# A nanobody on a lipoyl-binding domain: reading the interface one mutation at a time

## The two chains and the site

The target is a bacterial lipoyl-binding domain-containing protein: MPGVIVEVRVEPGQEVAKGDILLILEAMKMQNEIRAADAGVVSAVHVAAHDTVGGGDKLVEFAPAAAAEE

The binder is a nanobody, and this is the version we start from: QVQLQESGGGLVQAGGSLRLSCAASGNTFGINTMGWYRQAPGKEREFVASILEDGDPYYADSVKGRFTISRDNAKNTVYLQMNSLKPEDTAVYYCAVLQGASSSGYYFEFYWGQGTQVTVSS

Structure prediction before any mutation:
């Protein structure tokens, strides 16, 4: 099922907290707030307003967490 | 990794009512819109209704005034109250959920239920 990017609210290098809005996606007839699952620093933004995207597409990437990994 | 469990389908006479439920479980953080689609034999799956996290609903024209969507965010459950059912409402009804935050990635996913049959006899 495709969605359409309405607005992107972050840019590379930006710090976000858990729950911050990254972008607005129109899908299922609604404007959905796509939010950060964890605090982090945005490393890449792969989409722009008006782009059509599918489920599973990467929209925003974060820099790896400072913790050793897991 | 959201699991959807649907219930409430069945056989009902025209003019009757049914209430569908769909509970989401697993990693439920970031669930945004929940909703219902349906598919009759030989037809494409079509939108029925959706409801945003804040309770704001949207309906297909064919069901406005007859169906009511609601959700219980504490239970991550969406409901579809179907009144004044017509034979043309006969279909498999699918729960759908958009999750806009994933612990493993920064993308969105759609999850679909297995479907529940609704049959409206004349």
């Amino acid at each position: 099922m495709p969605g359409v990017i309405v607005e992107v609210r972050v840019e590379p290098g930006q710090e976000v907290a858990k729950g911050d809005i990254l972008l607005i996606l129109e899908a299922m007839k609604m404007q959905n707030e796509i939010r950060a699952a964890d605090a982090g620093v945005v490393s890449a933004v792969h989409v722009a307003a008006h782009d059509t995207v599918g489920g599973g597409d990467k929209l925003v990437e974060f820099a790896p967490a400072a913790a050793a990994e897991e | 990794q959201v699991q959807l469990q649907e219930s409430g389908g069945g056989l009902v006479q025209a003019g009757g009512s049914l209430r569908l439920s769909c509970a989401a479980s697993g990693n439920t953080f970031g669930i945004n819109t929940m909703g219902w689609y349906r598919q009759a034999p030989g037809k494409e799956r079509e939108f029925v209704a959706s409801i945003l996290e804040d309770g704001d609903p949207y309906y297909a024209d064919s069901v406005k005034g007859r169906f009511t969507i609601s959700r219980d965010n504490a239970k991550n459950t969406v409901y579809l109250q179907m009144n004044s059912l017509k034979p043309e409402d006969t279909a498999v009804y699918y729960c759908a959920v958009l999750q806009g935050a994933s612990s493993s990635g920064y993308y969105f996913e759609f999850y679909w239920g297995q479907g529940t049959q609704v049959t409206v006899s004349s």

Everything I describe here, structures and outcomes alike, is computed by a structural model; it is plausible, but no experiment has checked it. Numbering simply runs along each chain as shown, not by an antibody scheme.

Look at the target first. In domains of this family, the lysine of a Met-Lys-Met turn usually carries the cofactor, and here that turn is Met28, Lys29 and Met30. The modelled site includes this turn, the strand after it through Arg35, the loop from Gly54 to Lys58, and the edge strand from Leu59 to Phe62.

Now the binder. CDR1 and CDR2 cover the turn. CDR3 does two jobs: Tyr106 pairs backbone to backbone with target Leu59 and Val60, while Phe108 sits among target Leu25, Val53, Gly54, Gly55 and Leu59. For each variant, try guessing the outcome from the heading.

## Ser102Gly

Picture the target bound by the Ser102Gly variant: it is predicted to associate as readily as the starting design, which stays the current lead. Ser102 is in CDR3 and has no steady contact with the target; neither does the glycine. Removing a small polar side chain that touches nothing probably costs little.

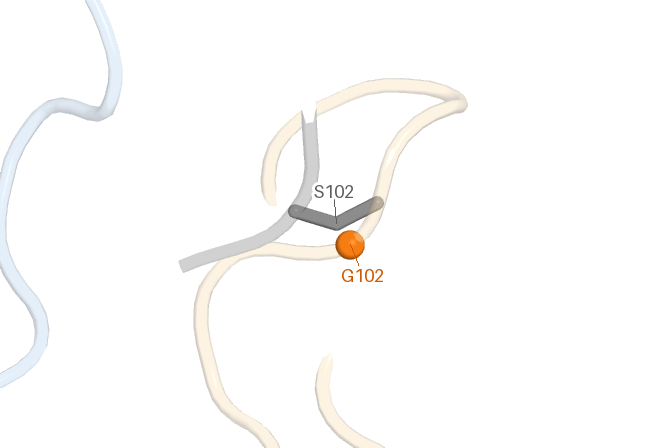
Close-up of Ser102Gly, with the old side chain gray, the new one orange and target residues blue, though none is close enough to be drawn. These views use one predicted model apiece and draw its polar contacts as dashes; some don't hold up in repeat predictions, and the text doesn't count them.

## Asn32Ser

We score Asn32Ser next, and the predicted verdict is a gain, so it becomes the current lead. In CDR1, the binder's Asn32 packs against the target's own Asn32 and hydrogen-bonds to the backbone of target Glu33. Ser32 still packs on target Asn32, but its hydrogen bond now goes to that residue instead. One polar contact replaces another, so the contacts alone don't explain the improvement.

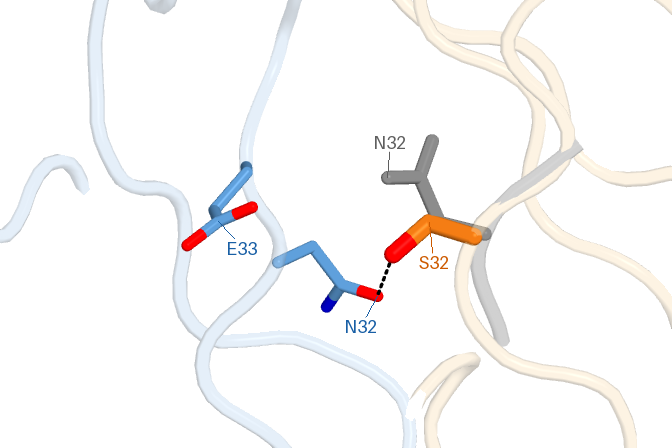
Close-up of Asn32Ser, with target Asn32 and Glu33.

## Ser32Ile/Leu98His

Versus the current lead, the Ser32Ile/Leu98His variant is probably the weaker binder, and it is dropped. Ile32 still packs on target Asn32 but loses the hydrogen bond. In CDR3, Leu98 packs on that same asparagine, whereas His98 only grazes it and its neighbors. Thr33 also loses its packing on target Met30 and its backbone hydrogen bond to target Asn32. A greasy side chain can't answer the polar asparagine, which may be part of the problem, but the two mutations can't be separated.

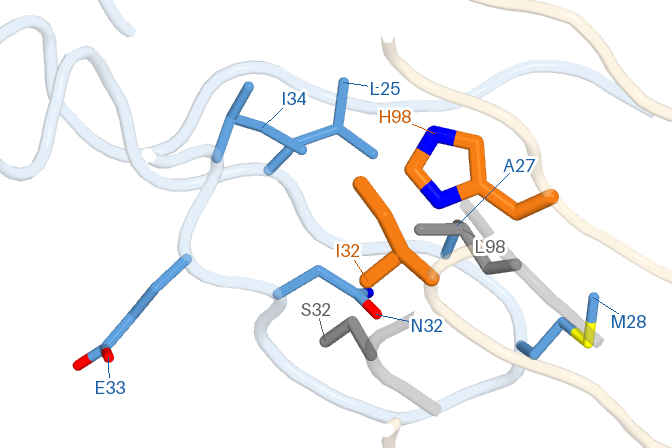
Close-up of Ser32Ile/Leu98His, with target Leu25, Ala27, Met28, Asn32, Glu33 and Ile34.

## Gly35Lys/Ala101Tyr

Modeling suggests that, upon Gly35Lys/Ala101Tyr, the binder loses a great deal of affinity for the target; the lead stands. Gly35, in CDR1, lies lightly against target Met28, and Ala101, in CDR3, packs on target Ala37. For the new side chains, the model settles on no reliable placement. Both replacements are much larger than the originals, so crowding is a reasonable suspicion, with no way to say which matters more.

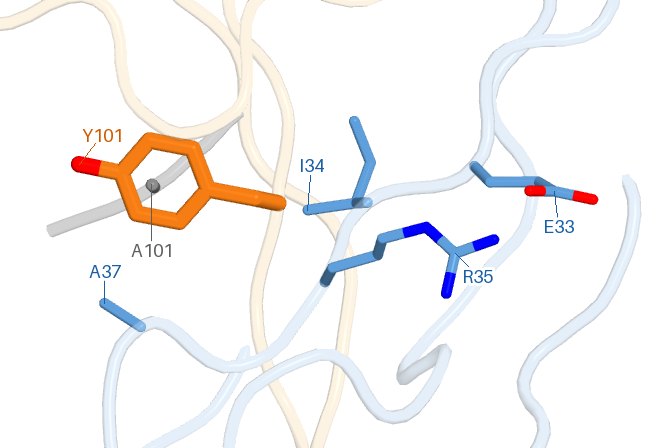
Close-up of Ala101Tyr, the variant laid onto the earlier design's pose, with target Glu33, Ile34, Arg35 and Ala37.

## Tyr58Asn/Phe110Ile

The Tyr58Asn/Phe110Ile variant is predicted to engage the target as strongly as the current lead does, so nothing is carried forward. In CDR2, Tyr58 packs on target Lys29; Asn58 does too, and adds a hydrogen bond to that lysine's backbone. In CDR3, Phe110 packs on target Met1, Ala27 and Met28, while Ile110 keeps the two methionines. Most of the contact survives, which fits a level result.

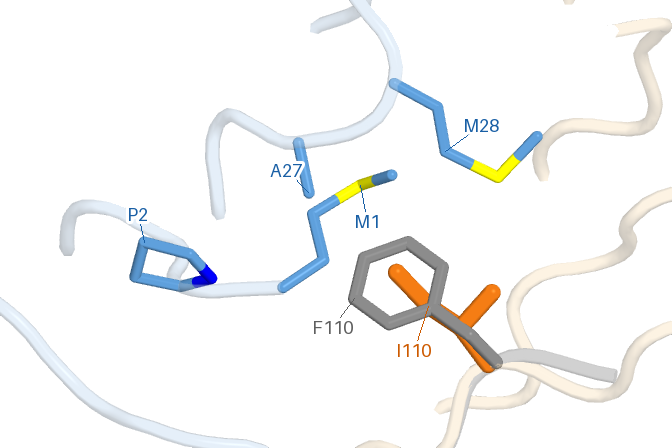
Close-up of Phe110Ile, with target Met1, Pro2, Ala27 and Met28.

## Gly100Leu/Glu109Asp

Binding to the target is what we examine for the Gly100Leu/Glu109Asp variant, and the predicted result is parity with the current lead, which stays. Both positions are in CDR3. Gly100 only skims target Ile34 and Arg35; Leu100 packs properly on Ile34. Asp109, like Glu109, makes light contact with target Gly56. Elsewhere, Tyr106 gains packing on Ile34, but Ser32 loses its packing on target Asn32 and Thr33 its packing on Met30. Gains and losses may simply offset each other.

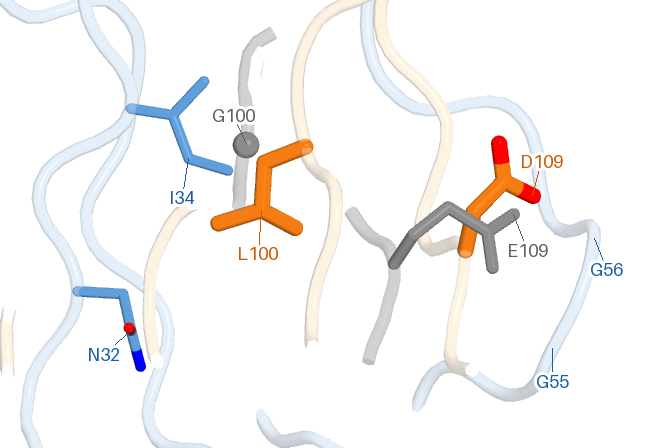
Close-up of Gly100Leu/Glu109Asp, with target Asn32, Ile34, Gly55 and Gly56.

## Ser50Lys/Tyr58Glu

Now picture the target bound by the Ser50Lys/Tyr58Glu variant: it is predicted to associate far less readily than the current lead, and it is set aside. In CDR2, Ser50 hydrogen-bonds to the backbone of target Met28 and packs on it, while Tyr58 packs on target Lys29. The model can't place either replacement with confidence. A long, charged lysine may not fit where a small serine sat against a methionine, but the pair leaves the blame undivided.

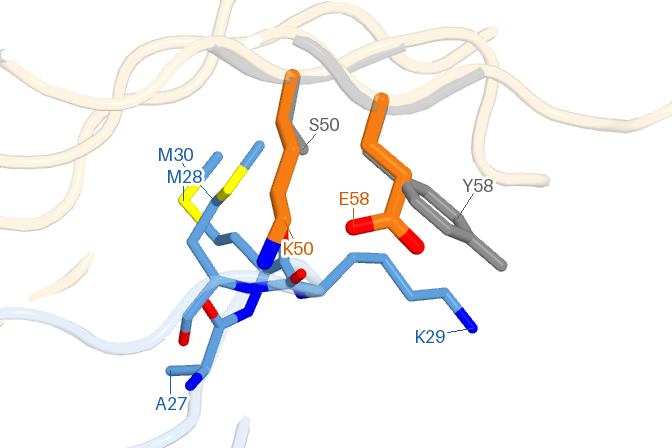
Close-up of Ser50Lys/Tyr58Glu, the variant laid onto the earlier design's pose, with target Ala27, Met28, Lys29 and Met30.

## Gly100Ile/Phe110Ile

We score Gly100Ile/Phe110Ile, and the predicted verdict is a large gain; both mutations join the current lead. Ile100 packs on target Ile34, which Gly100 only skimmed, and Tyr106 now packs there too. Ile110 keeps target Met1 but gives up Ala27 and Met28. Phe29 loses its contacts with target Lys18 and Ala37, and Ser32 its packing on Asn32.

Greasy contact at Ile34 probably helps. Yet Leu100 made the same contact, alongside Glu109Asp, without a gain, so that contact can't be the whole story. Phe110Ile was also level in its earlier pairing, so the credit stays shared.

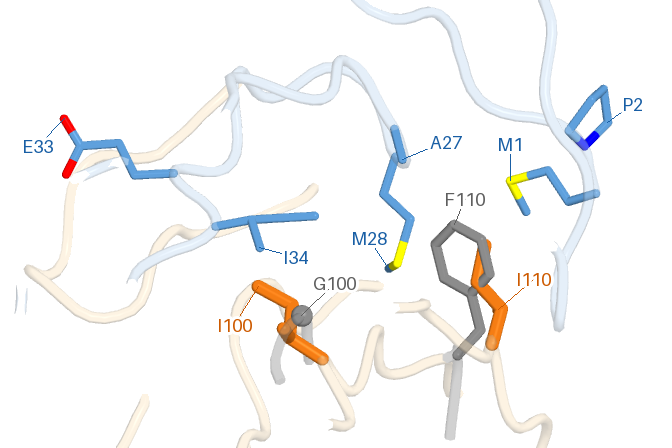
Close-up of Gly100Ile/Phe110Ile, with target Met1, Pro2, Ala27, Met28, Glu33 and Ile34.

## Tyr106His

Versus the current lead, the Tyr106His variant is probably the weaker binder by a wide margin, and it is rejected. Tyr106 packs on target Leu22, Ile34, Ala36 and Phe62, and its side chain hydrogen-bonds to the backbone of Ala37. His106 keeps the backbone pairing with Leu59 and Val60, but loses Ala36 and shifts its side-chain hydrogen bond to the backbone of Arg35. A smaller, more polar ring likely suits this mostly greasy pocket less well.

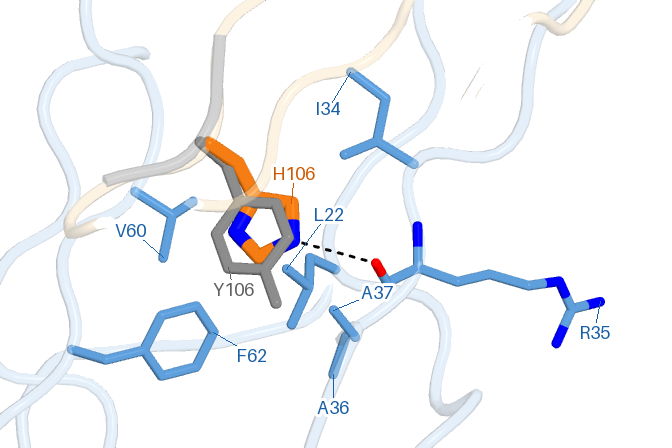
Close-up of Tyr106His, with target Leu22, Ile34, Arg35, Ala36, Ala37, Val60 and Phe62.

## Phe108Trp

Modeling suggests that, upon Phe108Trp, the binder loses much of its affinity for the target, so Phe108 stays. Phe108 packs on target Leu25, Val53, Gly54 and Gly55, and its backbone pairs with Gly56. Trp108 keeps all of that, reaches Pro2, Gly3 and Leu59, and adds a side-chain hydrogen bond to the backbone of Gly54. The only listed loss is Tyr107's packing on Gly56. The contacts don't account for the drop; the larger ring may strain the fit.

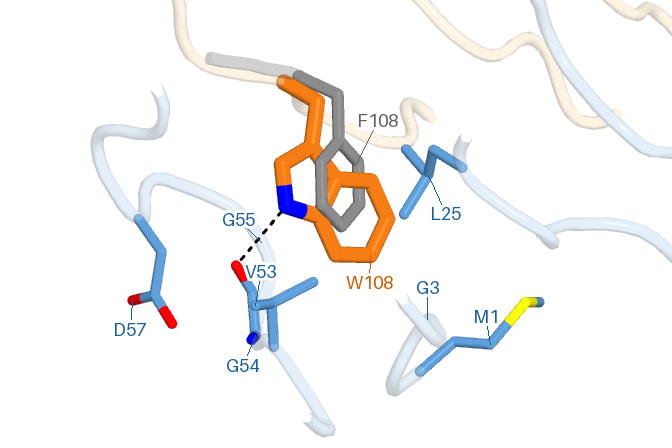
Close-up of Phe108Trp, with target Met1, Gly3, Leu25, Val53, Gly54, Gly55 and Asp57.

## Gly105Val

The Gly105Val variant is predicted to engage the target more strongly than the current lead does, and it takes over as lead. Gly105, in CDR3, merely brushes target Val60 and Glu61. Val105 packs on target Lys58 and Glu61, and neighboring Ser104 gains a backbone-to-backbone hydrogen bond with Phe62. The added side chain probably helps by covering a stretch of the edge strand that glycine left almost untouched.

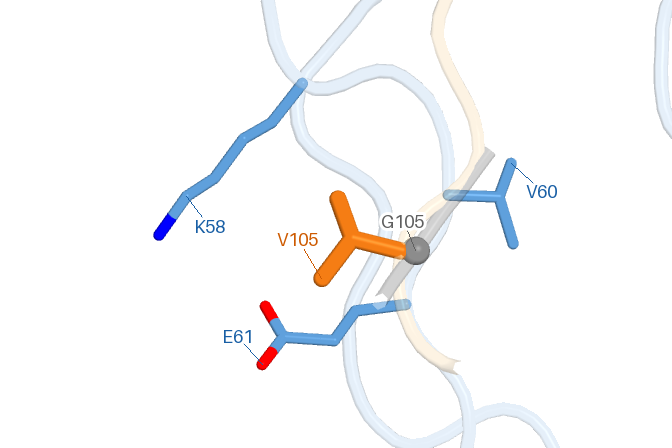
Close-up of Gly105Val, with target Lys58, Val60 and Glu61.

## Leu52Met/Tyr58Asn

For the Leu52Met/Tyr58Asn variant, the predicted binding result is again parity with the current lead, which is kept. In CDR2, Leu52 and Met52 both pack on target Met30, one greasy side chain for another. Tyr58 packs on target Lys29 and Met30; Asn58 keeps Met30 and hydrogen-bonds to the backbone of Lys29. Ser32 loses its hydrogen bond to target Asn32, with no visible net cost.

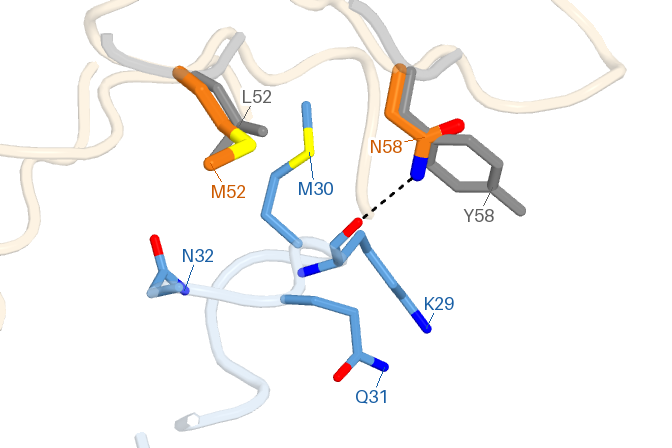
Close-up of Leu52Met/Tyr58Asn, with target Lys29, Met30, Gln31 and Asn32.

## Gly35Asp/Tyr107Gly

With the Gly35Asp/Tyr107Gly variant on the target, the prediction is an association far less ready than the current lead's, and the variant is dropped. Asp35 packs on target Met28, a poor match for a charged side chain. In CDR3, Tyr107 packs on target Gly56, while Gly107 just grazes Asp57 and Leu59. Ser32, Thr33 and Tyr37 also lose contacts, with target Asn32, Met30 and Met1 respectively. The damage can't be divided between the two mutations.

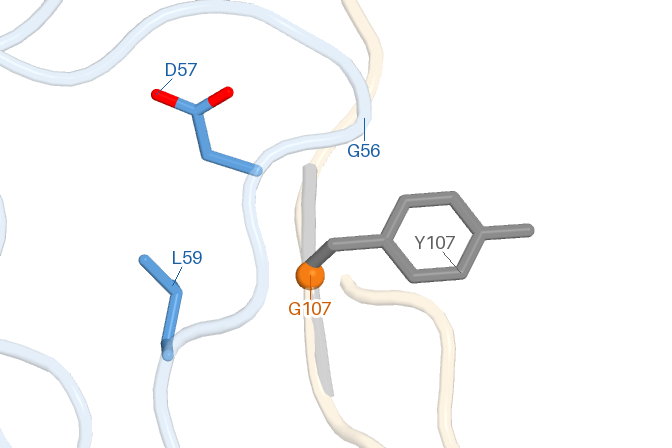
Close-up of Tyr107Gly, with target Gly56, Asp57 and Leu59.

## Phe108Arg

We score Phe108Arg, and the predicted verdict is a large loss; the lead keeps its phenylalanine. Arg108 hydrogen-bonds to the backbones of target Met1 and Val53, packs on Pro2, Leu25 and Gly54, and keeps the backbone pairing with Gly56. Ser32 loses its hydrogen bond to target Asn32, and Tyr106 its packing on Ala36. New hydrogen bonds probably don't repay burying a charge where an aromatic ring sat.

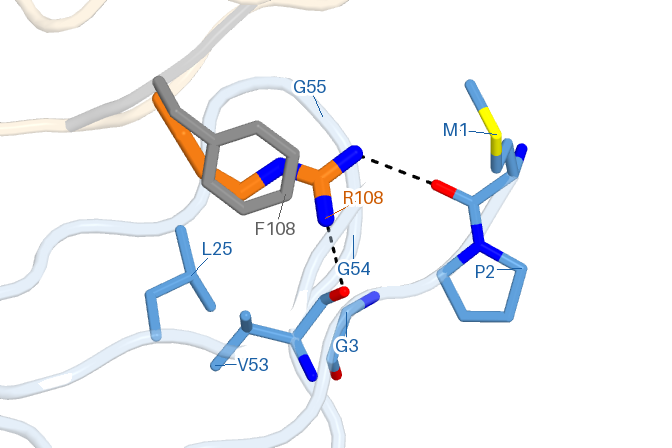
Close-up of Phe108Arg, with target Met1, Pro2, Gly3, Leu25, Val53, Gly54 and Gly55.

## Leu98Ile

Versus the current lead, the Leu98Ile variant is probably the weaker binder, and it isn't kept. Leu98 packs on target Ala27 and Asn32. Ile98 holds Ala27 but trades Asn32 for Met28, where Ser50 and Ala96 also gain packing. The two side chains are equally greasy, so the difference is likely one of shape.

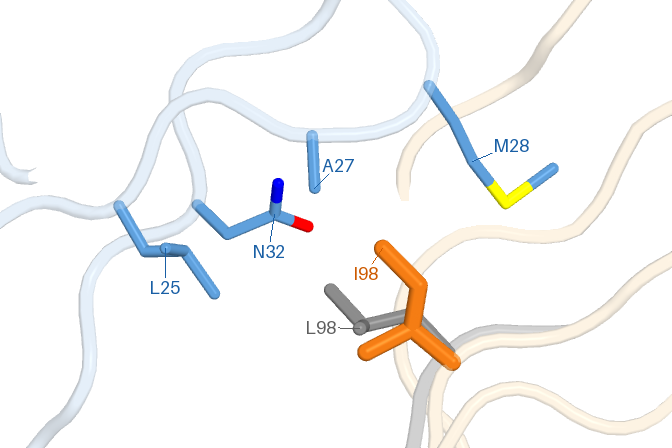
Close-up of Leu98Ile, with target Leu25, Ala27, Met28 and Asn32.

## Ser102Lys

Modeling suggests that, upon Ser102Lys, the binder retains its affinity for the target without improving it, so the lead is unchanged. Ser102 lightly touches target Ala37; Lys102 packs on it and hydrogen-bonds to the backbone of Arg35. Placing a positive charge near an arginine may cancel what those contacts offer.

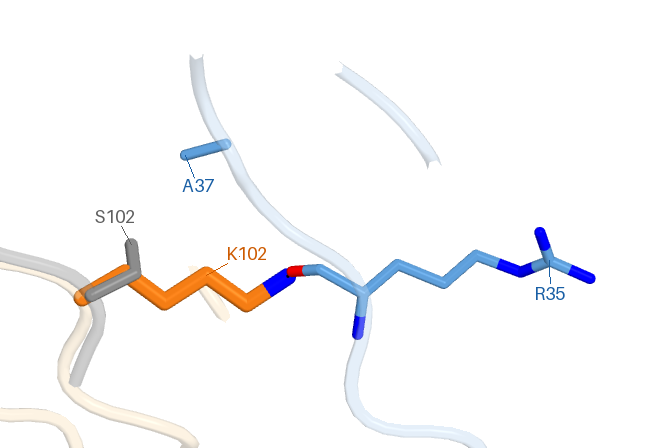
Close-up of Ser102Lys, with target Arg35 and Ala37.

## The final design

The best design overall is the lead set by Gly105Val. It carries Asn32Ser, Gly100Ile, Gly105Val and Phe110Ile, and is predicted to bind far more strongly than the starting nanobody: QVQLQESGGGLVQAGGSLRLSCAASGNTFGISTMGWYRQAPGKEREFVASILEDGDPYYADSVKGRFTISRDNAKNTVYLQMNSLKPEDTAVYYCAVLQIASSSVYYFEIYWGQGTQVTVSS

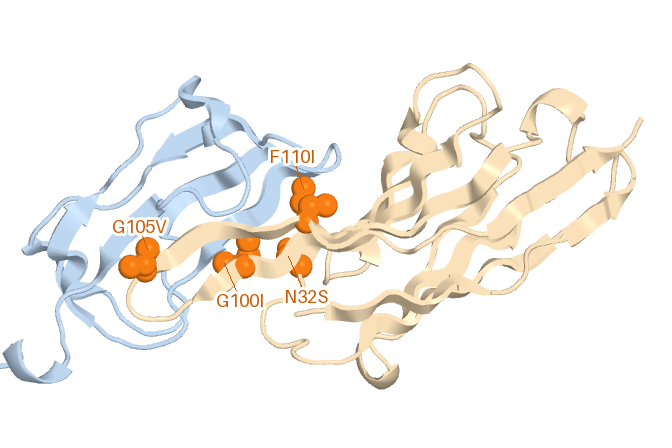
The whole final complex, with the target pale blue, the binder pale orange, and the side chains that differ from the start shown as orange spheres.

## What this target wants from a binder

The predictions favor a CDR3 that pairs with the target's edge strand and fills the greasy pockets beside it. Tyr106 and Phe108 carry that work. Histidine at 106, and tryptophan or arginine at 108, each cost a great deal alone, even where contacts were kept or added. So keep those two aromatics, and don't judge a mutation by its contact list.

Around them, the predictions favor valine over glycine at 105, against target Lys58 and Glu61, and leucine at 98, where isoleucine alone is worse. Isoleucine at 100, facing target Ile34, looks promising, but its large gain came together with isoleucine at 110. Leucine at 100 was only level in its own pairing.

Against target Asn32, a small polar serine at 32 is favored over asparagine; isoleucine there appeared only in a losing pair. Over the Met-Lys-Met turn, position 52 seems to accept leucine or methionine, and 58 tyrosine or asparagine, though each swap was tested only in company.

Be wary of lysine at 50, glutamate at 58, lysine or aspartate at 35, tyrosine at 101 and glycine at 107. All came in pairs with large predicted losses, so the individual blame is open. Position 102 tolerates glycine or lysine with little change, so effort is probably better spent elsewhere.